The starting design was a 68-residue helical minibinder that lay against a bacterial DGQHR domain protein, mainly through its first and third helices. Every structure and outcome described here was computed, not measured.

Target sequence: MKIVMKVEFDEVLAQFRSEHHADREHEANTNRQAEEILVCADVQLRQWSKVFLGRQDILRVTLPWHISEGGNIKLIPKSGLTVEQAVEKLSSMKDRYAKESPVCWNKIWRTDRTQFLPIFLSTKAITAPYYAGYTELDITEGLVHLDGLHRMIAWELNGLLTDNAQVEAYVAGNLSFYV

Starting binder: PLSRAEQYRRAFRLFKKMVRRALDARLAGNRALLRTYIQKMKRLKARYGGDDDFKDFNDEFFEALLRD

Structure prediction before any mutation:
């Protein structure tokens, strides 16, 4: 992980909003919840940094509890999974996931055709009013997902995360231990 | 007449709306409105809160909301 600079939340929020204007297939409530998670991260952690992540940094990211949209597949348990673990799990059940969770599957398929748009992470779990996925996370190492779950999974599944890959991210929280 | 369980569920739905309104007030720089919603949230939590849904919205969370 290469720390580039500290940034103001206004820049983080502007970047998030610009990406969600470009991704018109996201539902309005999903985008509002994701933006609200960023606001909650800002409230609780306050500091933001722009960073570049390598493949191993992304593979160690903790993904919070996730039940597929419109389906009953519990891809990620309440204790969380790393991106690496989620990719392994999804690879073992891809036909079932595509059939039973087509909205989430289409997000993964669409993402394998896009650039490395920035992702949004935090140094620890946060509290949010309309999303409880952070309450029971078992975070051992790495950063915590705020936004970009399907993109990170798709990038690894489709071999886009090479050993030389650099992915831009915005991280809420104190990174002084990484300087 | 609402059962206790139904009163609790309605209280938590209202609490979540107040959290959202507090977040909006904070982003808008409206400190007076922010303080109003924090007090309403604290009153709801005091009346209906247990160790379940309300537990993660603790004093540290409220202090974080008030911090500039």
């Amino acid at each position: 992980m290469k720390i580039v600079m500290k940034v103001e939340f206004d820049e983080v929020l502007a970047q998030f909003r610009s990406e969600h204007h470009a991704d018109r297939e996201h539902e309005a409530n999903t985008n509002r919840q994701a933006e609200e998670i960023l606001v909650c991260a800002d409230v609780q952690l306050r500091q933001w940094s722009k960073v570049f992540l390598g493949r191993q940094d992304i593979l160690r990211v903790t993904l919070p509890w996730h039940i597929s949209e419109g389906g009953n597949i519990k891809l990620i348990p309440k204790s969380g999974l790393t991106v690496e673990q989620a990719v392994e799990k999804l690879s073992s059940m891809k036909d079932r996931y595509a059939k039973e969770s087509p909205v989430c599957w289409n997000k993964i398929w669409r993402t394998d055709r896009t650039q490395f748009l920035p992702i949004f992470l935090s140094t620890k779990a946060i509290t949010a009013p309309y999303y409880a996925g952070y309450t029971e996370l078992d975070i051992t190492e790495g950063l915590v997902h705020l936004d970009g779950l399907h993109r990170m999974i798709a990038w690894e599944l489709n071999g886009l995360l090479t050993d030389n890959a650099q992915v831009e991210a915005y991280v809420a929280g104190n990174l002084s231990f990484y300087v | 007449p609402l059962s206790r369980a139904e009163q609790y569920r309605r209280a938590f739905r209202l609490f979540k709306k107040m959290v959202r309104r507090a977040l909006d007030a904070r982003l808008a720089g409206n400190r007076a409105l922010l303080r109003t919603y924090i007090q309403k949230m604290k009153r709801l939590k005091a009346r209906y809160g247990g160790d379940d849904d309300f537990k993660d919205f603790n004093d540290e969370f409220f202090e974080a909301l008030l911090r500039d």

The binder's Leu23, Leu27, Ala64 and Leu65 rested along a target helix bearing Glu36, Val39, Cys40 and Val43. Its Lys16, Val19 and Phe57 covered a neighbouring target loop, Thr127 to Tyr130. Each step applied swaps to the parent sequence, meaning the best design so far, and was judged against it.

## Step 1: L23S+L27M+F57M

The L23S+L27M+F57M variant was predicted to bind far less strongly. It could not be placed reliably on the target. Serine may have been too small and polar to replace the binder's Leu23 against the target helix, but the swaps were not separated.

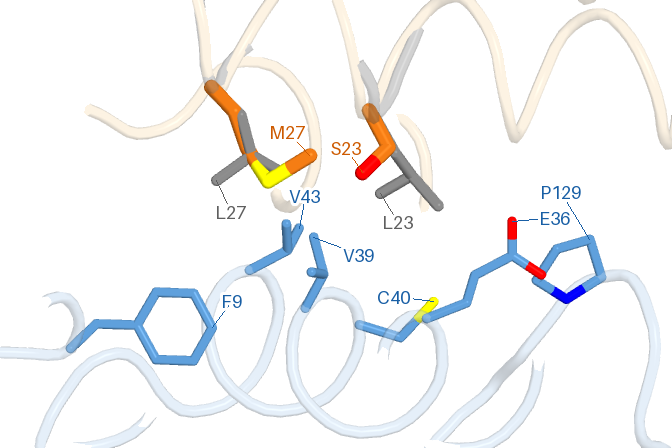
L23S+L27M overlaid on the parent pose near target Glu36, Val39 and Cys40, with old side chains gray, new ones orange and target residues blue. Only one of the repeated predictions is pictured each time, with dashes for its possible hydrogen bonds; the discussion ignores those that don't recur across predictions.

## Step 2: V19F

Relative to the parent sequence, V19F was expected to bind worse. The ring reached beyond target Pro129 to Cys40 and Tyr130, but the binder's Lys17 lost its backbone hydrogen bond to target Tyr130, and its Arg26 lost a salt bridge to target Asp42. The added bulk may have unsettled its surroundings.

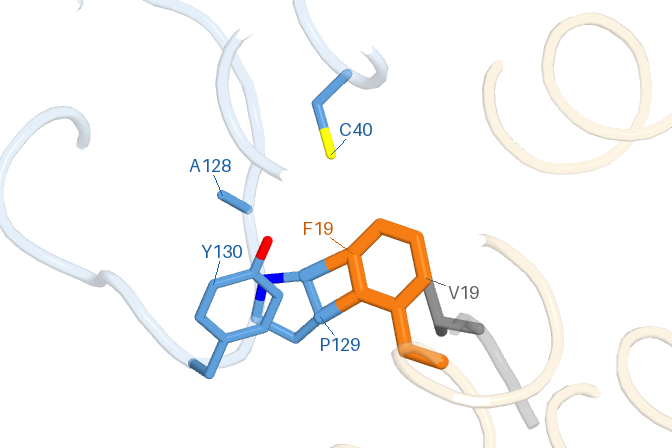
V19F beside target Cys40, Pro129 and Tyr130.

## Step 3: R4P+L23V+N58D

The R4P+L23V+N58D variant's modelled engagement with the target faded sharply. No dependable pose emerged. Of the three binder residues replaced, only Leu23 had touched the target steadily, although proline could also have disturbed the first helix.

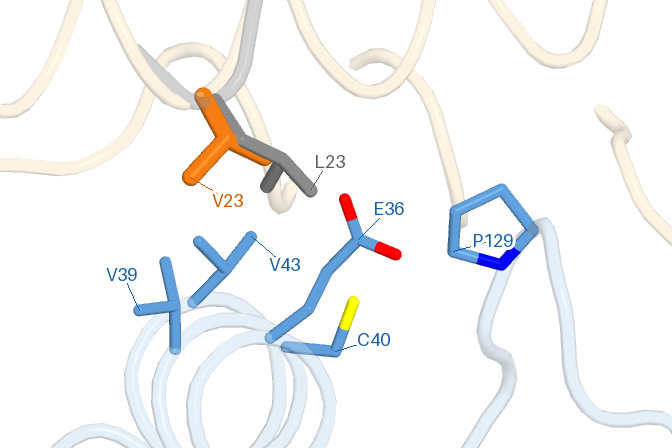
L23V overlaid on the parent pose near target Glu36, Val39 and Cys40.

## Step 4: L23V

Incorporating L23V alone was predicted to reduce affinity greatly. The shorter valine still met target Val39 but no longer reached Glu36 or Cys40, suggesting that this parent sequence relied on leucine's length.

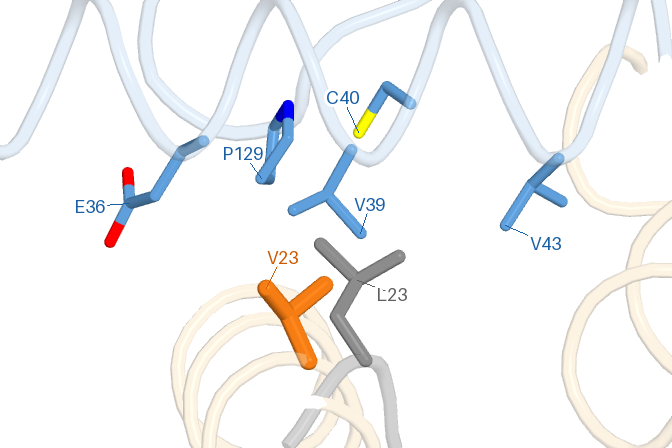
L23V beside target Glu36, Val39 and Cys40.

## Step 5: K17F+L27M+F61D

Put simply, K17F+L27M+F61D was expected to make the binder stick far less tightly. Its placement was uncertain. One possible cost was putting a charge where the binder's Phe61 had leaned on target Gln44.

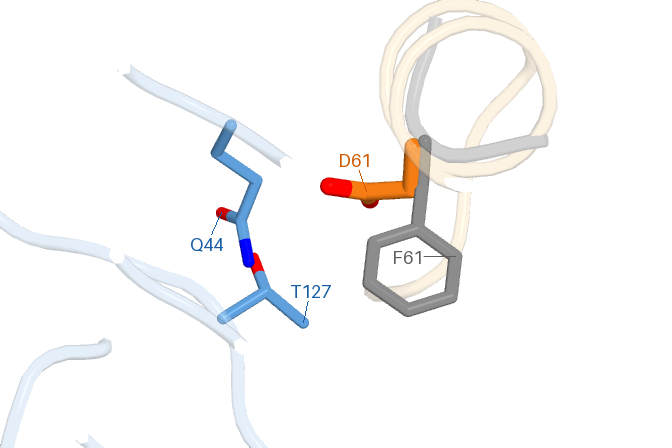
F61D overlaid on the parent pose near target Gln44 and Thr127.

## Step 6: R20S+L23V+D68P

The R20S+L23V+D68P variant was predicted to bind more strongly, and it became the parent sequence. The binder's Arg20 had formed a salt bridge with target Glu36 but also sat close to the positive charge of target Arg32. Ser20 instead hydrogen-bonded to target Glu36 and Tyr130. The binder's Val23 touched only target Val39, its Pro68 kept a backbone hydrogen bond to target Arg46, and its Asp56 gained hydrogen bonds to target Thr127 and Thr135.

Relief of charge repulsion was a plausible explanation, though no single swap could be credited. L23V had fared badly alone, so its effect was apparently changed or outweighed by its companions.

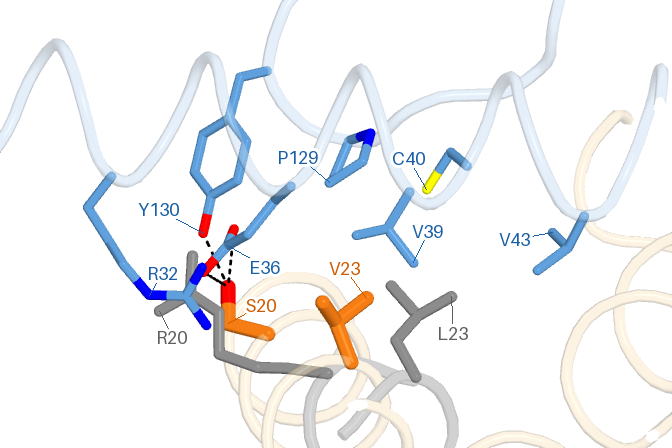
R20S+L23V beside target Arg32, Glu36, Val39 and Tyr130.

## Step 7: V19Y+L27F+A64L

Against the new parent sequence, V19Y+L27F+A64L was expected to bind far worse. Enlarging three interface side chains at once may have crowded the fit, but there was no trustworthy pose to confirm this.

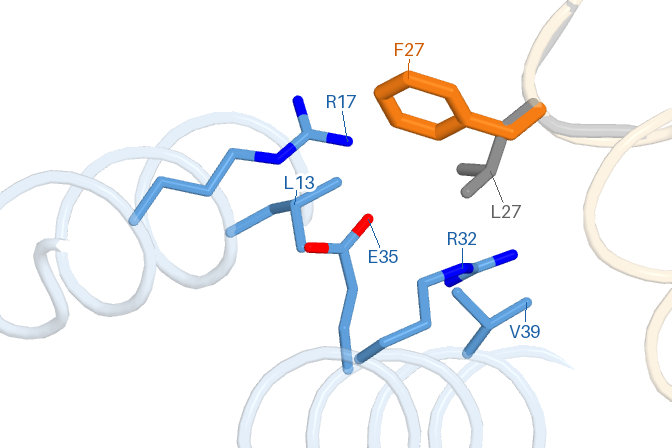
L27F overlaid on the parent pose near target Leu13, Glu35 and Val39.

## Step 8: V19F

With V19F, predicted engagement with the target intensified, and the swap joined the parent sequence. Valine had touched only target Pro129, whereas phenylalanine also lay against Glu36, Cys40 and Tyr130, bridging helix and loop. The binder's Ser20 added a backbone hydrogen bond to target Arg32, and its Leu27 reached target Leu13.

The same swap had been unfavorable in step 2. The smaller residues now at binder positions 20 and 23 may have made room for the ring, which illustrates why a rejected swap can deserve another try once its neighbours change.

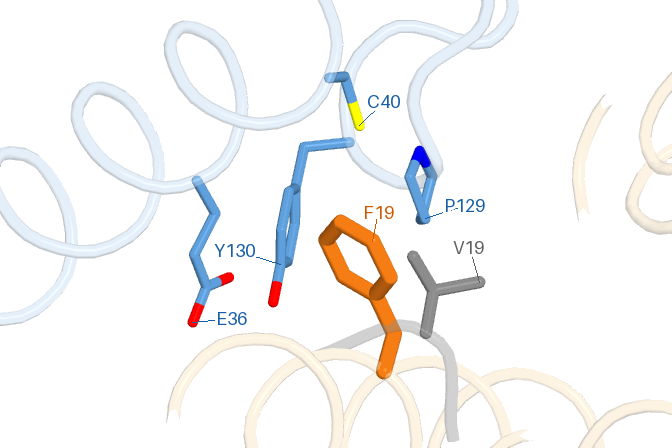
V19F beside target Glu36, Cys40, Pro129 and Tyr130.

## Step 9: F19Y

Incorporating F19Y was predicted to cut affinity steeply. The ring lost contact with target Cys40, and the binder's Ser20 lost its hydrogen bond to target Tyr130. Tyrosine adds only a hydroxyl, so this site seemed short of either space or a partner for that polar group.

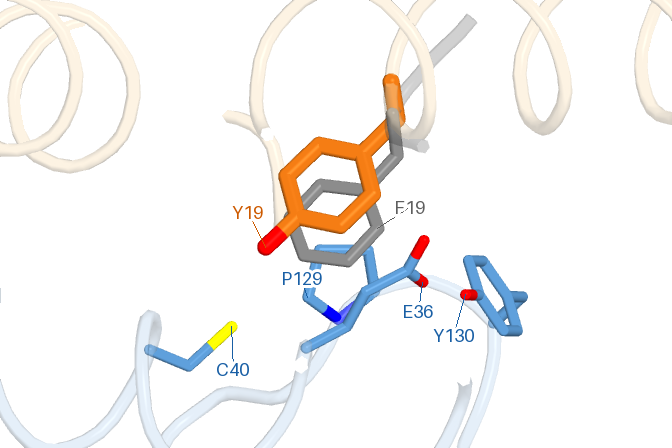
F19Y beside target Glu36, Cys40, Pro129 and Tyr130.

## Step 10: K16M+S20Q+D24Y

K16M+S20Q+D24Y made the binder stick much less tightly in the prediction. The pose shifted, and the binder's Phe19 lost contact with target Glu36 and Tyr130. Its Gln20 hydrogen-bonded to target Glu36 but no longer to Tyr130, while its Tyr24 merely rested against target Arg32, where aspartate had made a salt bridge. Both the bulk and the lost polar pairings may have contributed.

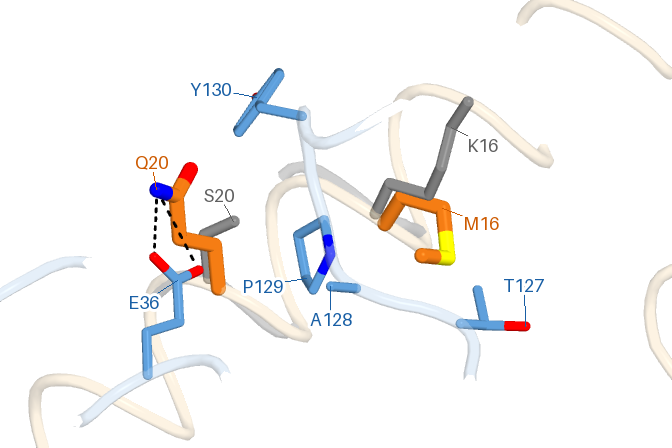
S20Q+K16M near target Glu36, Pro129 and Tyr130, with the old binder overlaid on the new pose.

## Step 11: K40A+D56P+F57A

The K40A+D56P+F57A variant was computed to bind about as strongly, and it was not carried forward. Binder position 40 made no steady contact either way. The binder's Pro56 lacked aspartate's hydrogen bond to target Thr135, and its Ala57 kept only Pro129 of the target loop. New contacts from binder Phe12 and Phe15 to that loop may have compensated.

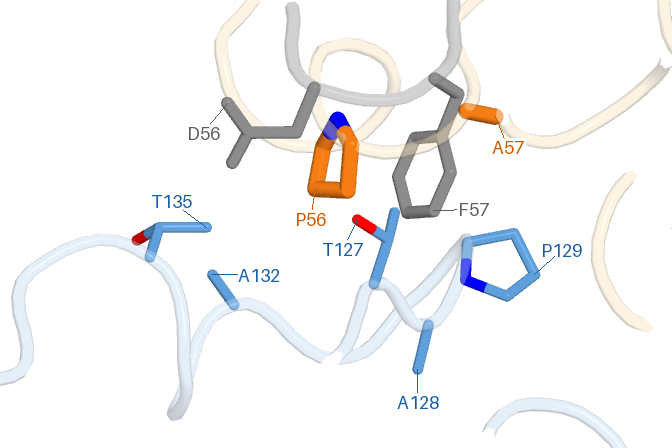
D56P+F57A beside target Thr127, Ala128, Pro129 and Thr135.

## Step 12: D56P

D56P alone was expected to bind about the same as the parent sequence, which was retained. Proline still sat against target Thr135, suggesting that the hydrogen bond there was dispensable.

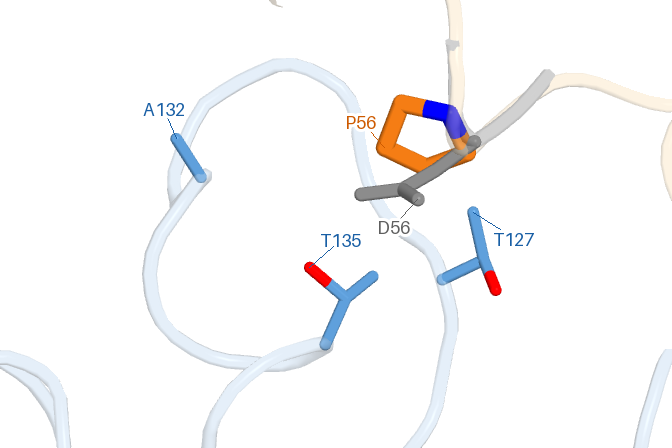
D56P beside target Thr127, Ala132 and Thr135.

## Step 13: F19Y+V23F+D24S

The F19Y+V23F+D24S variant's modelled hold on the target weakened greatly. It had no convincing pose. F19Y had already been costly alone, and the other swaps added bulk nearby and removed the charge that had paired with target Arg32.

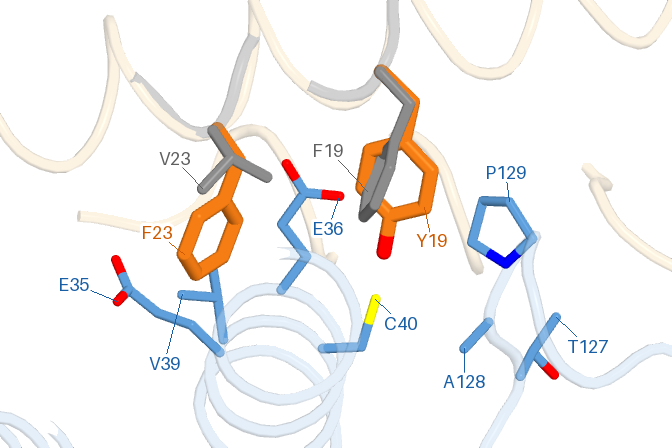
F19Y+V23F overlaid on the parent pose near target Glu36, Val39, Cys40 and Pro129.

## Step 14: R26A+F57Y+L65Y

Incorporating R26A+F57Y+L65Y lowered the predicted affinity substantially. The binder's Ala26 gave up target Val43, although its Tyr65 settled there, and its Tyr57 lost target Ala128. Binder Phe19 and Ser20 both lost their contacts with target Glu36, so the cost may have arisen partly away from the swapped positions.

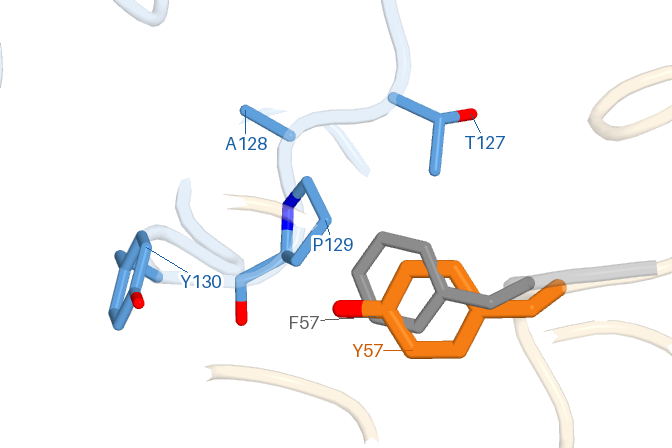
F57Y beside target Thr127, Ala128, Pro129 and Tyr130.

## Step 15: K16L

K16L was expected to leave the binder sticking much as before, and it was not kept. Leucine lay against target Pro129 and Tyr130 just as lysine had, suggesting that the hydrocarbon chain mattered more here than the charge.

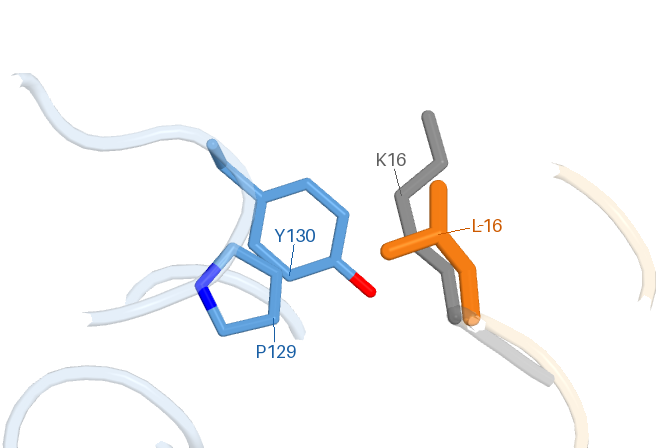
K16L beside target Pro129 and Tyr130.

## Step 16: V23E+D56R+A64F

The V23E+D56R+A64F variant was predicted to bind far more weakly. Without a reliable pose, contacts could not explain this, but glutamate at binder position 23 would presumably have suited neither the target's acidic Glu36 nor its nonpolar Val39.

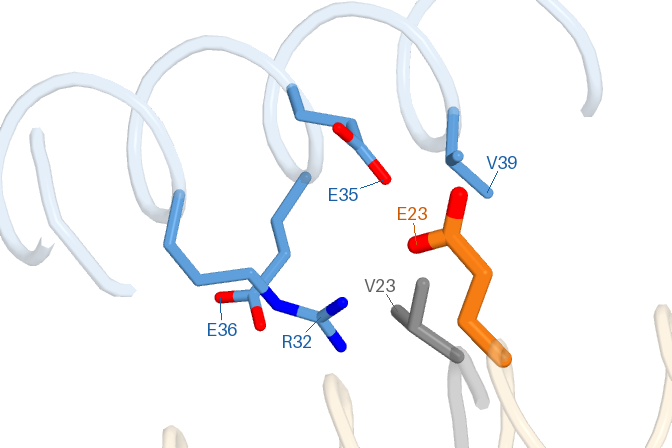
V23E overlaid on the parent pose near target Glu35, Glu36 and Val39.

## Step 17: V23L+L27M+A64M

Relative to the parent sequence, V23L+L27M+A64M was expected to bind far worse. The binder's Leu23 touched the same target residues as valine had, its Met27 only grazed target Phe9, Leu13 and Val39, and its Met64 met target Gln44 instead of Val43. Binder Phe19 also lost target Glu36. Crowding by the restored leucine was possible, but either methionine could have been responsible.

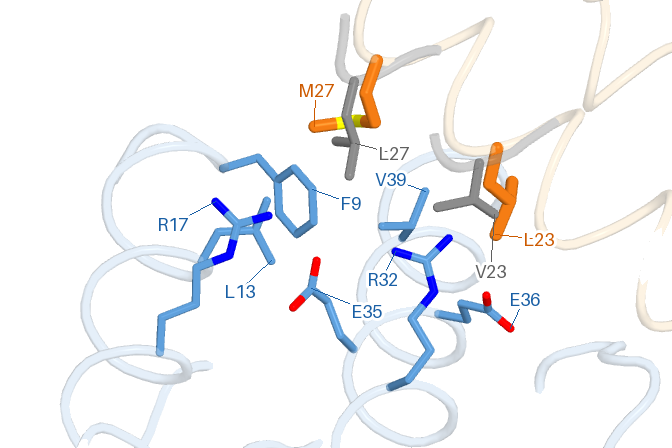
L27M+V23L beside target Phe9, Leu13, Glu36 and Val39.

## What the predictions favored

The best design came from step 8 and carried V19F+R20S+L23V+D68P. It was predicted to bind far better than the starting design, with a confidently modelled interface.

Final binder: PLSRAEQYRRAFRLFKKMFSRAVDARLAGNRALLRTYIQKMKRLKARYGGDDDFKDFNDEFFEALLRP

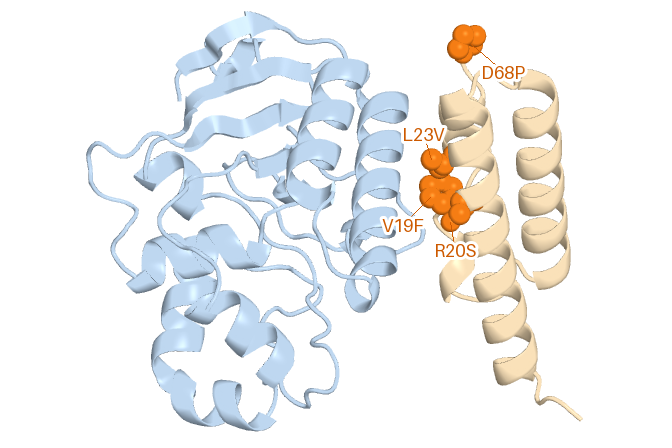
The whole final complex, with the target pale blue, the binder pale orange and side chains that differ from the start as orange spheres.

The predictions favored a binder that spanned the target's Glu36–Cys40 helix surface and its Pro129–Tyr130 loop. That meant phenylalanine at binder position 19, accompanied by a small hydrogen-bonding serine at 20 and a compact nonpolar valine at 23. These appeared to work as a set, since neither V19F nor L23V helped the starting design alone.

Around them, the binder's acidic Asp24 paired with target Arg32, its Leu27 covered target Leu13 and Val39, its Arg26 and Ala64 met target Val43, and its Phe57 and Phe61 lay on the target loop. None of these was tested singly. Binder position 16 tolerated leucine, and 56 tolerated proline.

The predictions most clearly disfavored tyrosine at binder position 19. Less directly, through combined swaps, they argued against long side chains at 20, polar or aromatic ones at 23, removing the negative charge at 24, replacing leucine at 27 and adding bulk at 64.